# Fitting a minibinder to a carrier domain

The surface this binder covers belongs to a carrier domain-containing protein from Actinomycetes. It centers on a helix with serines and hydrophobic side chains at one end and charged residues farther along, beside a loop that presents a proline and a glutamate. The 93-residue minibinder meets it mainly with its third and fourth helices.

Target sequence: MDSSALRTKILDLAIAAGDGSVTAEELAEAGYSLRDVGYSSLSYMRLIDSIENEVGVYLDPEAAIEHYETIDSVTALVLAGGTGTDA

Starting binder: NDYKEKLEEYKAKIAKAIEDDDENESESLKASDIEEAAKYIFKLFDDILEEADDDDKRILRRLRRILTFAFKGGSDNLEFIYMNIDAALEMLQ

Structure prediction before any mutation:
Amino acid sequence: MDSSALRTKILDLAIAAGDGSVTAEELAEAGYSLRDVGYSSLSYMRLIDSIENEVGVYLDPEAAIEHYETIDSVTALVLAGGTGTDA
Amino acid sequence: NDYKEKLEEYKAKIAKAIEDDDENESESLKASDIEEAAKYIFKLFDDILEEADDDDKRILRRLRRILTFAFKGGSDNLEFIYMNIDAALEMLQ
């Protein structure tokens, strides 16, 4: 799995889960920090749901709150859970 | 909407406990408060789940699973509990 392609997919999912509350430009300006752009708790839960459905991984809920600070940390969590280990 | 007001109260207690830390410890956040909040959250899920569309049902079931785990003593992380209560309240709006 290509980590660069995954990161782009997760970025797109995060913008969609925010439902218009955040733009790609705003997120980039905040260093891709979901916390710094004021990402709501519901948007965050929608993001987790979207990643599990679109990428096909299970995300540990307790680990998720620390790993969803930035797009890069979310990508790392998903890679740890979904990279090639199934096959 | 009685449980909405109760959940707002518990959310506020949790937020204060997170911020005050060790200073204002008298706080008040007790095991009975957590148990009460769980009761109201599950009643809220029952009401919303019946009328929710398919996408919202998936989110609600996820929140229910997470909060069940947390309230069964699976987590002492106040930020984790706060975020899940906050998400549940947002779904009411």
């Amino acid at each position: 799995m290509d980590s660069s392609a995954l990161r782009t997919k997760i970025l797109d999912l995060a913008i969609a889960a925010g439902d218009g509350s955040v733009t790609a430009e705003e997120l980039a300006e905040a260093g891709y920090s979901l916390r710094d752009v004021g990402y709501s708790s519901l948007s965050y839960m929608r993001l987790i749901d979207s990643i599990e459905n679109e990428v096909g991984v299970y995300l540990d809920p307790e680990a998720a709150i620390e790993h969803y600070e930035t797009i890069d940390s979310v990508t790392a969590l998903v890679l740890a859970g979904g990279t090639g280990t199934d096959a | 909407n009685d449980y909405k007001e109760k959940l707002e109260e518990y959310k506020a207690k949790i937020a204060k406990a997170i911020e005050d830390d060790d200073e204002n410890e008298s706080e008040s956040l007790k095991a009975s408060d957590i148990e009460e909040a769980a009761k109201y959250i599950f009643k809220l899920f029952d009401d919303i789940l019946e009328e929710a569309d398919d996408d919202d049902k998936r989110i609600l079931r996820r929140l229910r699973r997470i909060l069940t785990f947390a309230f069964k003593g699976g987590s002492d992380n106040l930020e984790f509990i706060y975020m899940n209560i906050d998400a549940a309240l947002e779904m009411l709006q």

All structures and outcomes here are computed predictions, and none comes from an assay. Each trial mutates the parent sequence, meaning the best binder so far.

## Helix 4 and the middle of helix 3

Trial 1 combines F80Y, M83F and D86E. The binder's Phe80 rests on target Pro61, Glu62 and Ile65, its Met83 on Ser41, Tyr44, Met45 and Ile65, and its Asp86 hydrogen-bonds to Ser41. Computationally, the variant binds less well than the parent sequence. It has no reliable modelled placement. Every replacement is larger, so crowding is plausible, but no single mutation can be blamed.

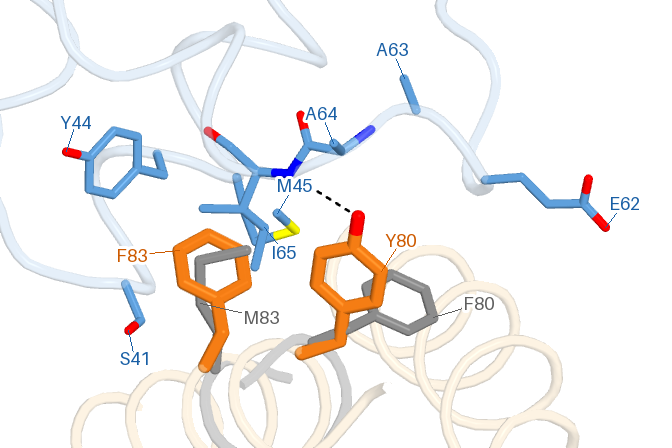
F80Y and M83F near target Tyr44, Met45, Glu62 and Ile65, with old side chains gray, new ones orange and target residues blue. These views use one predicted model apiece and draw its polar contacts as dashes; only those that persist from model to model count as bonds in the text.

Trial 2 pairs N77P with M83H. Binder Asn77, in a loop, only grazes target Ile65, while Met83 sits against the target's Tyr44 and Met45. Against the parent sequence, the variant loses on predicted affinity. Its contacts are uncertain. Histidine may be too polar for that patch, or proline may strain the loop.

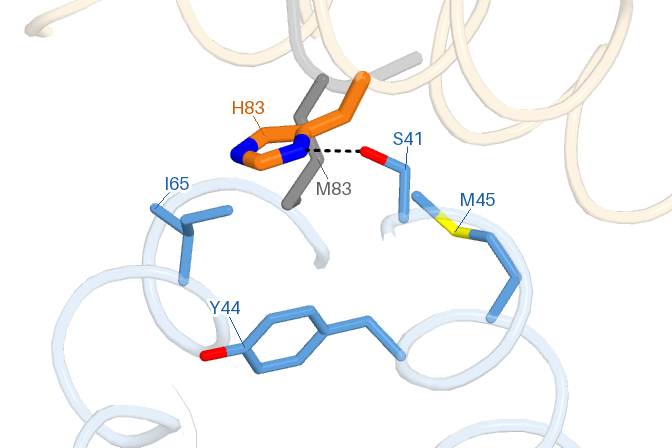
M83H beside target Ser41, Tyr44, Met45 and Ile65.

Trial 3 makes R62M and E90K. Binder Arg62 forms salt bridges with target Asp49 and Glu52, and binder Glu90 hydrogen-bonds to target Ser40 and the Leu42 backbone. The pair is predicted to weaken binding. No dependable complex emerges, though removing a positive charge near acids and reversing the charge at position 90 could each be costly.

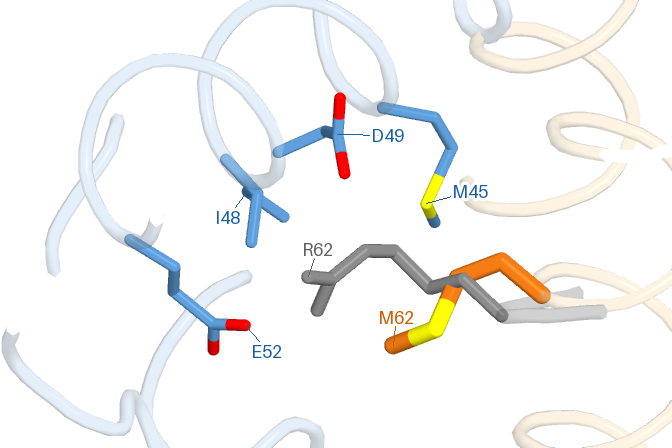
R62M overlaid on the parent's pose, near target Asp49 and Glu52.

Trial 4 tests D86L alone, replacing the helix 4 aspartate that hydrogen-bonds to target Ser41. Predicted affinity goes down. The new arrangement is unresolved, but leucine's side chain cannot hydrogen-bond, which suggests that the serine needs a polar partner.

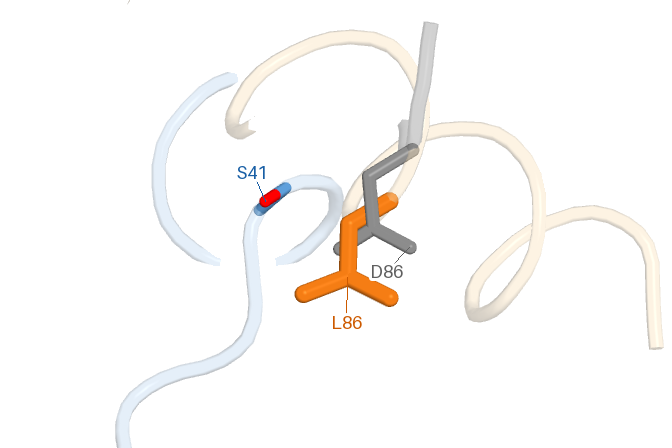
D86L overlaid on the parent's pose, beside target Ser41.

Trial 5 makes R62K, exchanging the arginine that bridges target Asp49 and Glu52 for another positive residue. For this binder, the mutation is expected to hinder binding. Lysine's contacts cannot be assigned. In this particular parent, arginine's longer reach and broader charged tip may matter for engaging both acids.

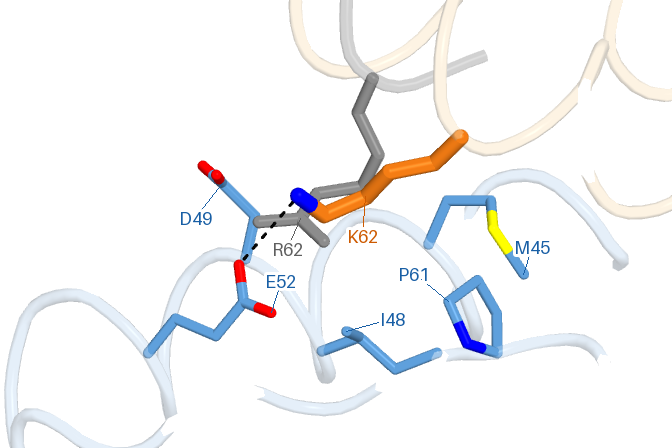
R62K near target Asp49, Glu52 and Pro61.

## Helix 3 near the target's Arg46

Trial 6 introduces D55Q at a helix 3 position with no lasting target contact. The predicted binding outlook is positive, and this variant becomes the parent sequence.

Binder Gln55 lies against target Arg46 and Asp49, hydrogen-bonding to the Arg46 backbone and to Asp49 and Ser50. Binder Asp56 gains a salt bridge to target Arg46, while binder Arg62 releases Asp49 and bonds to the target's Leu59 backbone. A longer, neutral amide probably works because it donates hydrogen bonds where aspartate would face a like charge.

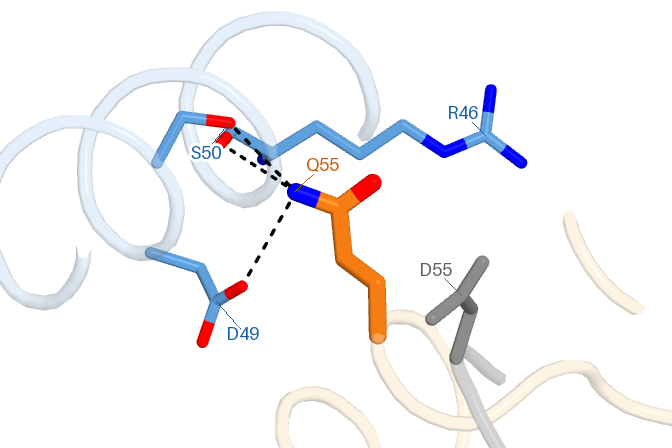
D55Q with target Arg46, Asp49 and Ser50.

## The target patch from Ser40 to Met45

Trial 7 combines L63Q, M83Y and E90W. The binder's Leu63 and Met83 both touch target Met45, and its Glu90 bonds to target Ser40 and the Leu42 backbone. Computationally, the variant compares very unfavorably with the parent sequence. It finds no convincing placement. Lost hydrophobic contact, added bulk and the missing carboxylate are all possible causes.

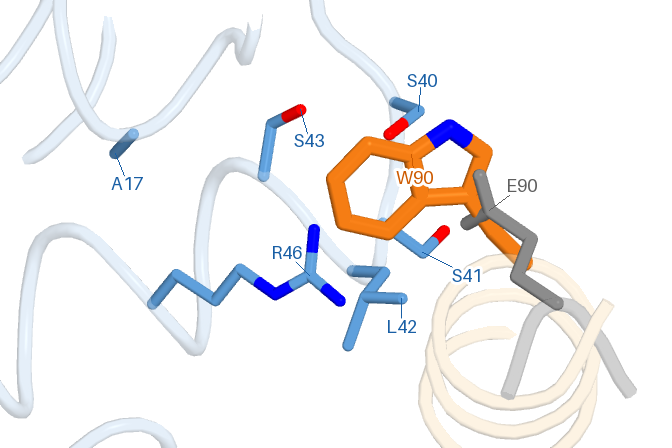
E90W overlaid on the parent's pose, near target Ser40, Ser41 and Leu42.

Trial 8 makes M83L and A87Q on helix 4, where Met83 contacts target Tyr44 and Met45 and Ala87 tucks against target Ser41 and Leu42. The variant loses heavily to the parent sequence on predicted affinity. Its geometry is uncertain, but glutamine may not fit alanine's space, and branched leucine may not follow methionine's flexible path.

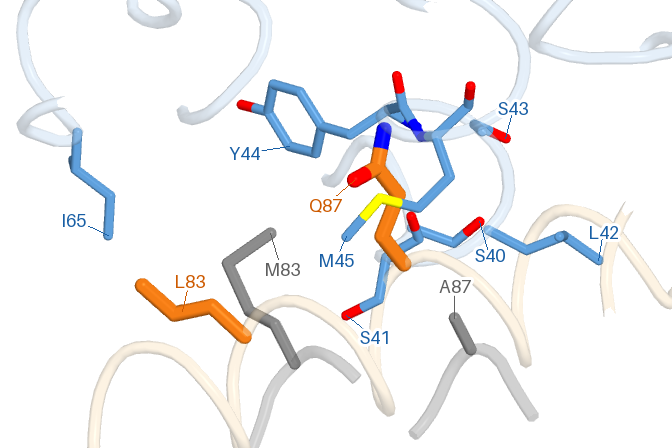
M83L and A87Q overlaid on the parent's pose, near target Ser41, Leu42, Tyr44 and Met45.

Trial 9 pairs E90Q with M91K. Both original residues lean on target Leu42, and Glu90 also bonds to its backbone and to target Ser40. The mutations are predicted to weaken binding greatly. No trustworthy contacts are available. Lysine could be a poor neighbor for leucine, and an amide may accept hydrogen bonds less well than a carboxylate.

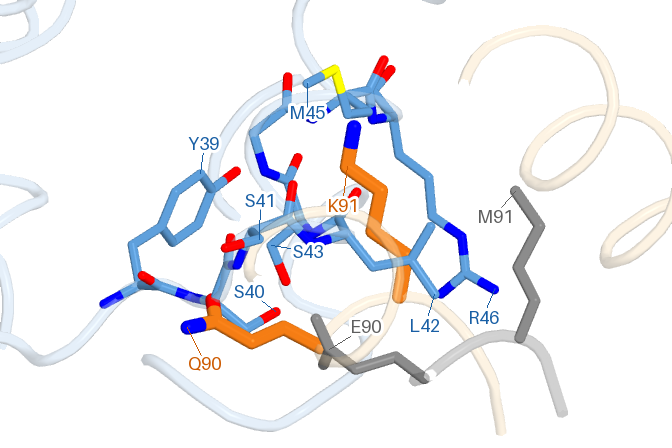
E90Q and M91K overlaid on the parent's pose, near target Ser40, Leu42 and Arg46.

Trial 10 brings together R58K, M83S and D86S. The binder's Arg58 pairs with target Asp49, its Met83 covers Tyr44 and Met45, and its Asp86 bonds to Ser41. Computed affinity drops sharply. The complex is poorly defined, and since all the replacements are shorter, they may fail to reach their partners.

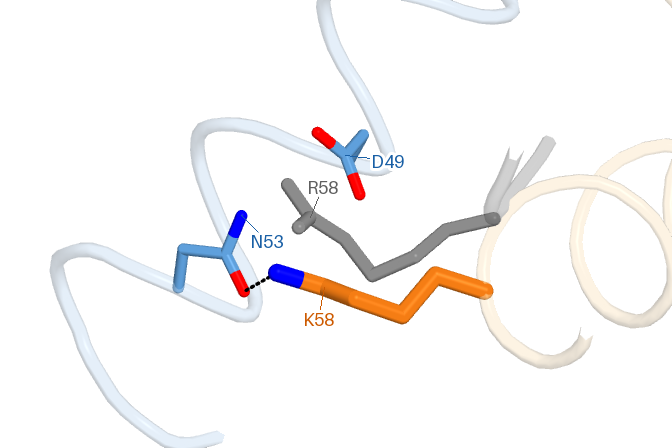
R58K beside target Asp49 and Asn53.

## The target's Pro61 loop and neighboring helix

Trial 11 makes I66H, N84S and L92A. Binder Ile66 only brushes target Pro61, binder Asn84 hardly reaches target Met45, and Leu92 has no consistent partner. For this binder, the combination is predicted to help greatly, and all three mutations enter the parent sequence.

Binder His66 settles against target Pro61 and Glu62 and hydrogen-bonds to the glutamate. Elsewhere, binder Glu79 meets target Ile65, and binder Glu90 loses its bond to the Leu42 backbone. Histidine is the likeliest contributor, offering a flat ring to the proline and a donor to the acid. The binder's Ser84 and Ala92 make no steady contact, but they could help indirectly.

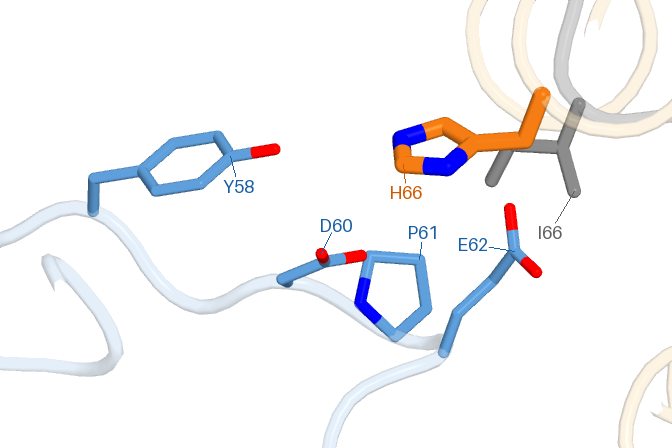
I66H with target Tyr58, Asp60, Pro61 and Glu62.

Trial 12 combines R62K, D86E and M91I. The binder's Arg62 now engages target Glu52, Pro61 and the Leu59 backbone, its Asp86 bonds to Ser41, and its Met91 touches Leu42. The predicted outlook is about neutral, so the parent sequence stays.

Each replacement keeps those contacts, and binder Lys62 and His66 also reach target Tyr58. Lysine may be more acceptable than in trial 5 because position 62 no longer bridges to target Asp49.

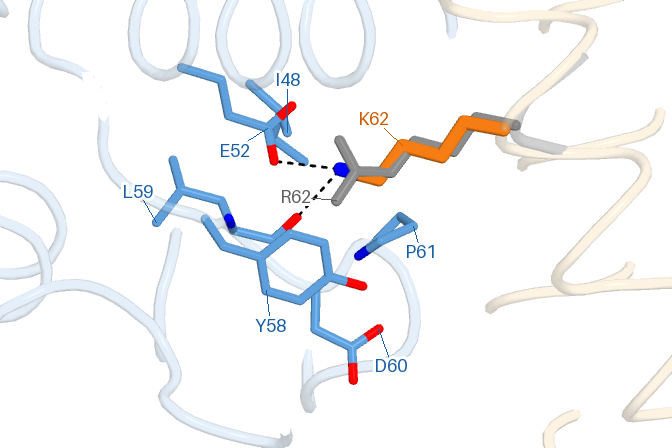
R62K among target Glu52, Tyr58, Leu59 and Pro61.

Trial 13 puts I59Y and H66W on helix 3. Ile59 lies against target Met45 and Arg46, and His66 against target Pro61 and Glu62. Computationally, this binder fares far worse than the parent sequence. It cannot be placed with confidence, perhaps because one or both large rings hold the helix away from the target.

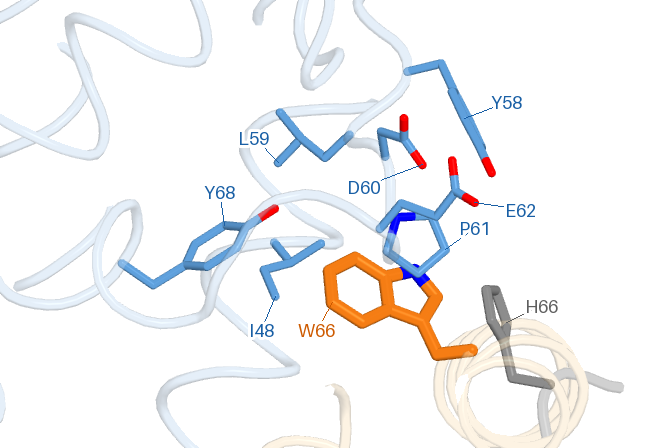
H66W near target Tyr58, Pro61 and Glu62.

## Along the target helix

Trial 14 isolates D86E, lengthening the acid that bonds to target Ser41. The variant roughly ties with the parent sequence on predicted affinity and is not kept. Binder Glu86 preserves the serine contact, Glu90 regains the target's Leu42 backbone, and His66 loses its hydrogen bond to target Glu62. Set beside D86L, this suggests that the carboxylate matters more than its exact reach.

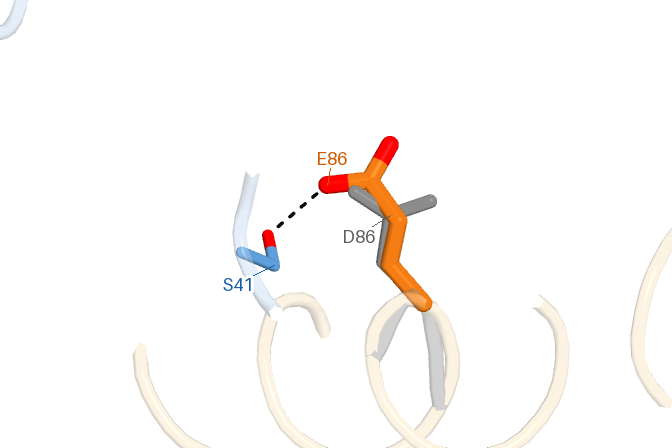
D86E beside target Ser41.

Trial 15 tests I59E, at the isoleucine resting on target Met45 and Arg46. The mutation is predicted to weaken binding substantially. No clear bound arrangement results. Although glutamate might seem a match for the arginine, it probably sacrifices hydrophobic contact while bringing negative charge close to target Asp49.

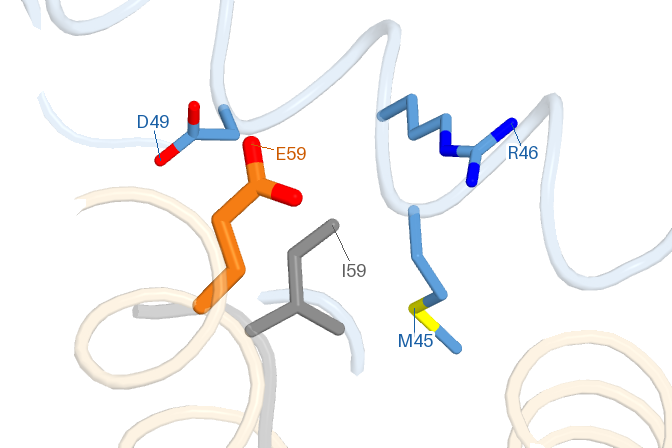
I59E overlaid on the parent's pose, near target Met45, Arg46 and Asp49.

Trial 16 makes M91W, where methionine touches target Leu42. Modelled affinity falls steeply. Tryptophan still touches the leucine, but across the interface binder His66 lets go of target Glu62, and binder Arg62 trades the target's Leu59 backbone for Asp49. The bulky ring may shift the whole binder, disturbing distant contacts.

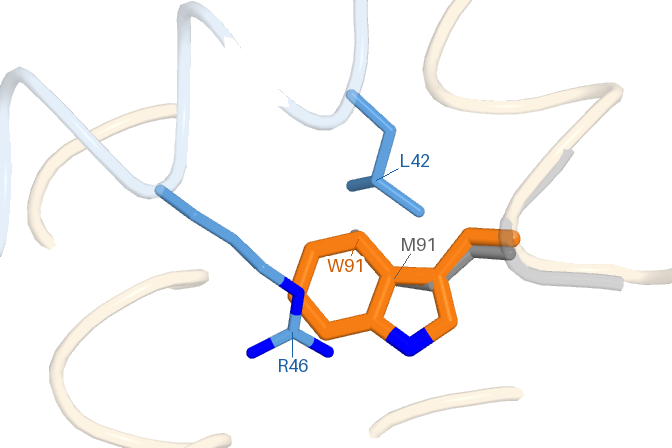
M91W with target Leu42 and Arg46.

Trial 17 tries M91I at the same contact with target Leu42. For this binder, the mutation is predicted to be roughly neutral, and the parent sequence stands. Isoleucine keeps the contact, although binder His66 sits less closely against target Glu62. A medium-sized hydrophobic side chain seems sufficient here.

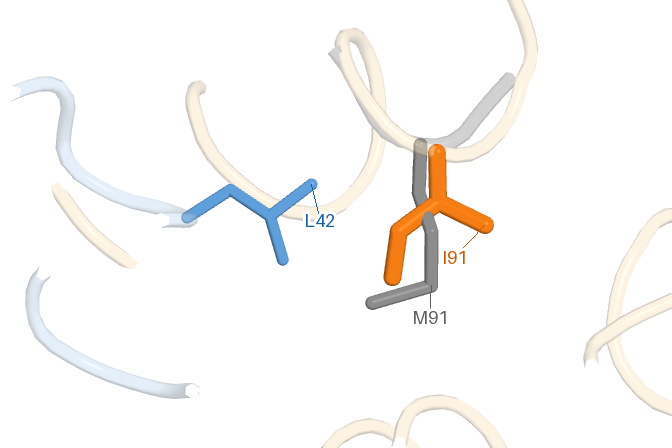
M91I beside target Leu42.

## The target's Met45, Glu62 and Ile65

Trial 18 pairs I59E with E79R. Binder Ile59 covers target Met45 and Arg46, while Glu79 on helix 4 touches target Ile65. The predicted outlook is strongly negative. The new contacts are unresolved. Because I59E alone has a similarly large effect, it could explain the loss, leaving the role of E79R unknown.

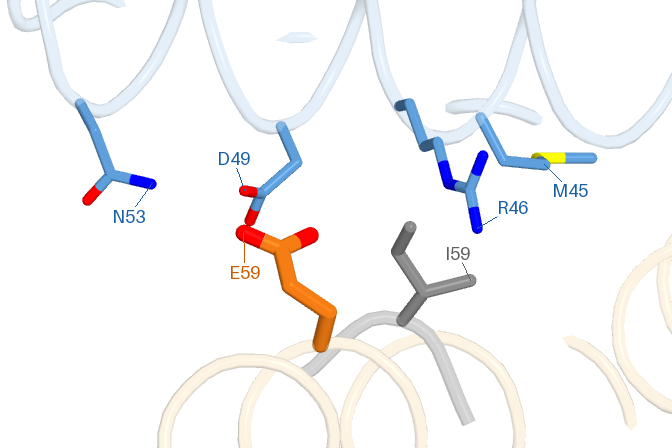
I59E overlaid on the parent's pose, near target Met45, Arg46, Asp49 and Asn53.

Trial 19 combines R62K and F69R on helix 3. Arg62 engages target Glu52, Pro61 and the Leu59 backbone, while Phe69, which initially touches target Glu62, has no stable contact in this parent. Computationally, the variant binds better and becomes the parent sequence.

Binder Arg69 forms a salt bridge with target Glu62. Lys62 retains the old arginine's partners and adds target Tyr58, to which binder His66 also hydrogen-bonds, while binder Glu79 leaves target Ile65. The new charge pair is the likelier source of the gain, since R62K also appears in the neutral trial 12, but F69R is never tested alone.

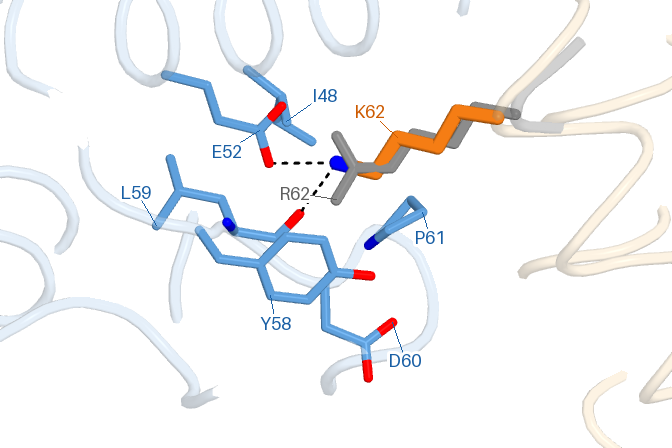
R62K with target Glu52, Tyr58, Leu59 and Pro61.

## The whole interface

The best design comes from trial 19 and carries D55Q, R62K, I66H, F69R, N84S and L92A. It is predicted to bind far better than the starting binder, with a confidently modelled interface.

Final binder: NDYKEKLEEYKAKIAKAIEDDDENESESLKASDIEEAAKYIFKLFDDILEEADDQDKRILRKLRRHLTRAFKGGSDNLEFIYMSIDAALEMAQ

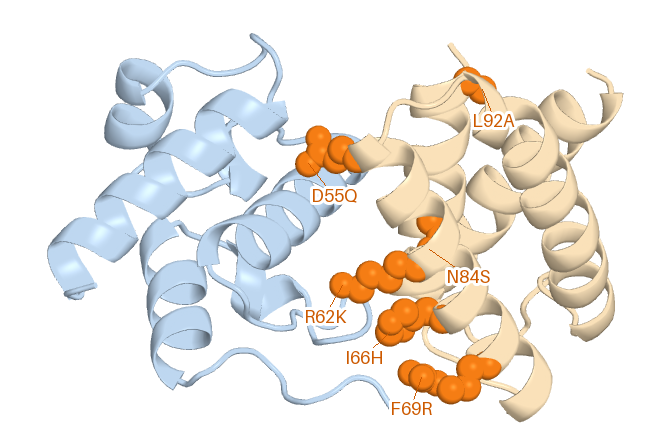
The final complex, with the target pale blue, the binder pale orange and side chains that differ from the start as orange spheres.

On binder helix 3, the predictions favor polar residues matched to the target's charges. Gln55 supplies hydrogen bonds around target Asp49 and Ser50, and Asp56 pairs with target Arg46. Positive side chains at binder positions 58, 62 and 69 meet target Asp49, Glu52 and Glu62 respectively, while His66 fits against the target's Pro61 loop. Among these polar contacts, binder Ile59 and Leu63 provide hydrophobic cover for target Met45.

On helix 4, they favor an acid at position 86 for target Ser41, and methionine or isoleucine at 91 for target Leu42. The binder's Phe80, Met83, Ala87 and Glu90 also look worth keeping, though they, like Leu63, are only ever changed alongside other residues. The predictions argue most directly against glutamate at 59, leucine at 86 and tryptophan at 91, and more tentatively against large aromatic replacements at 59, 66 and 83.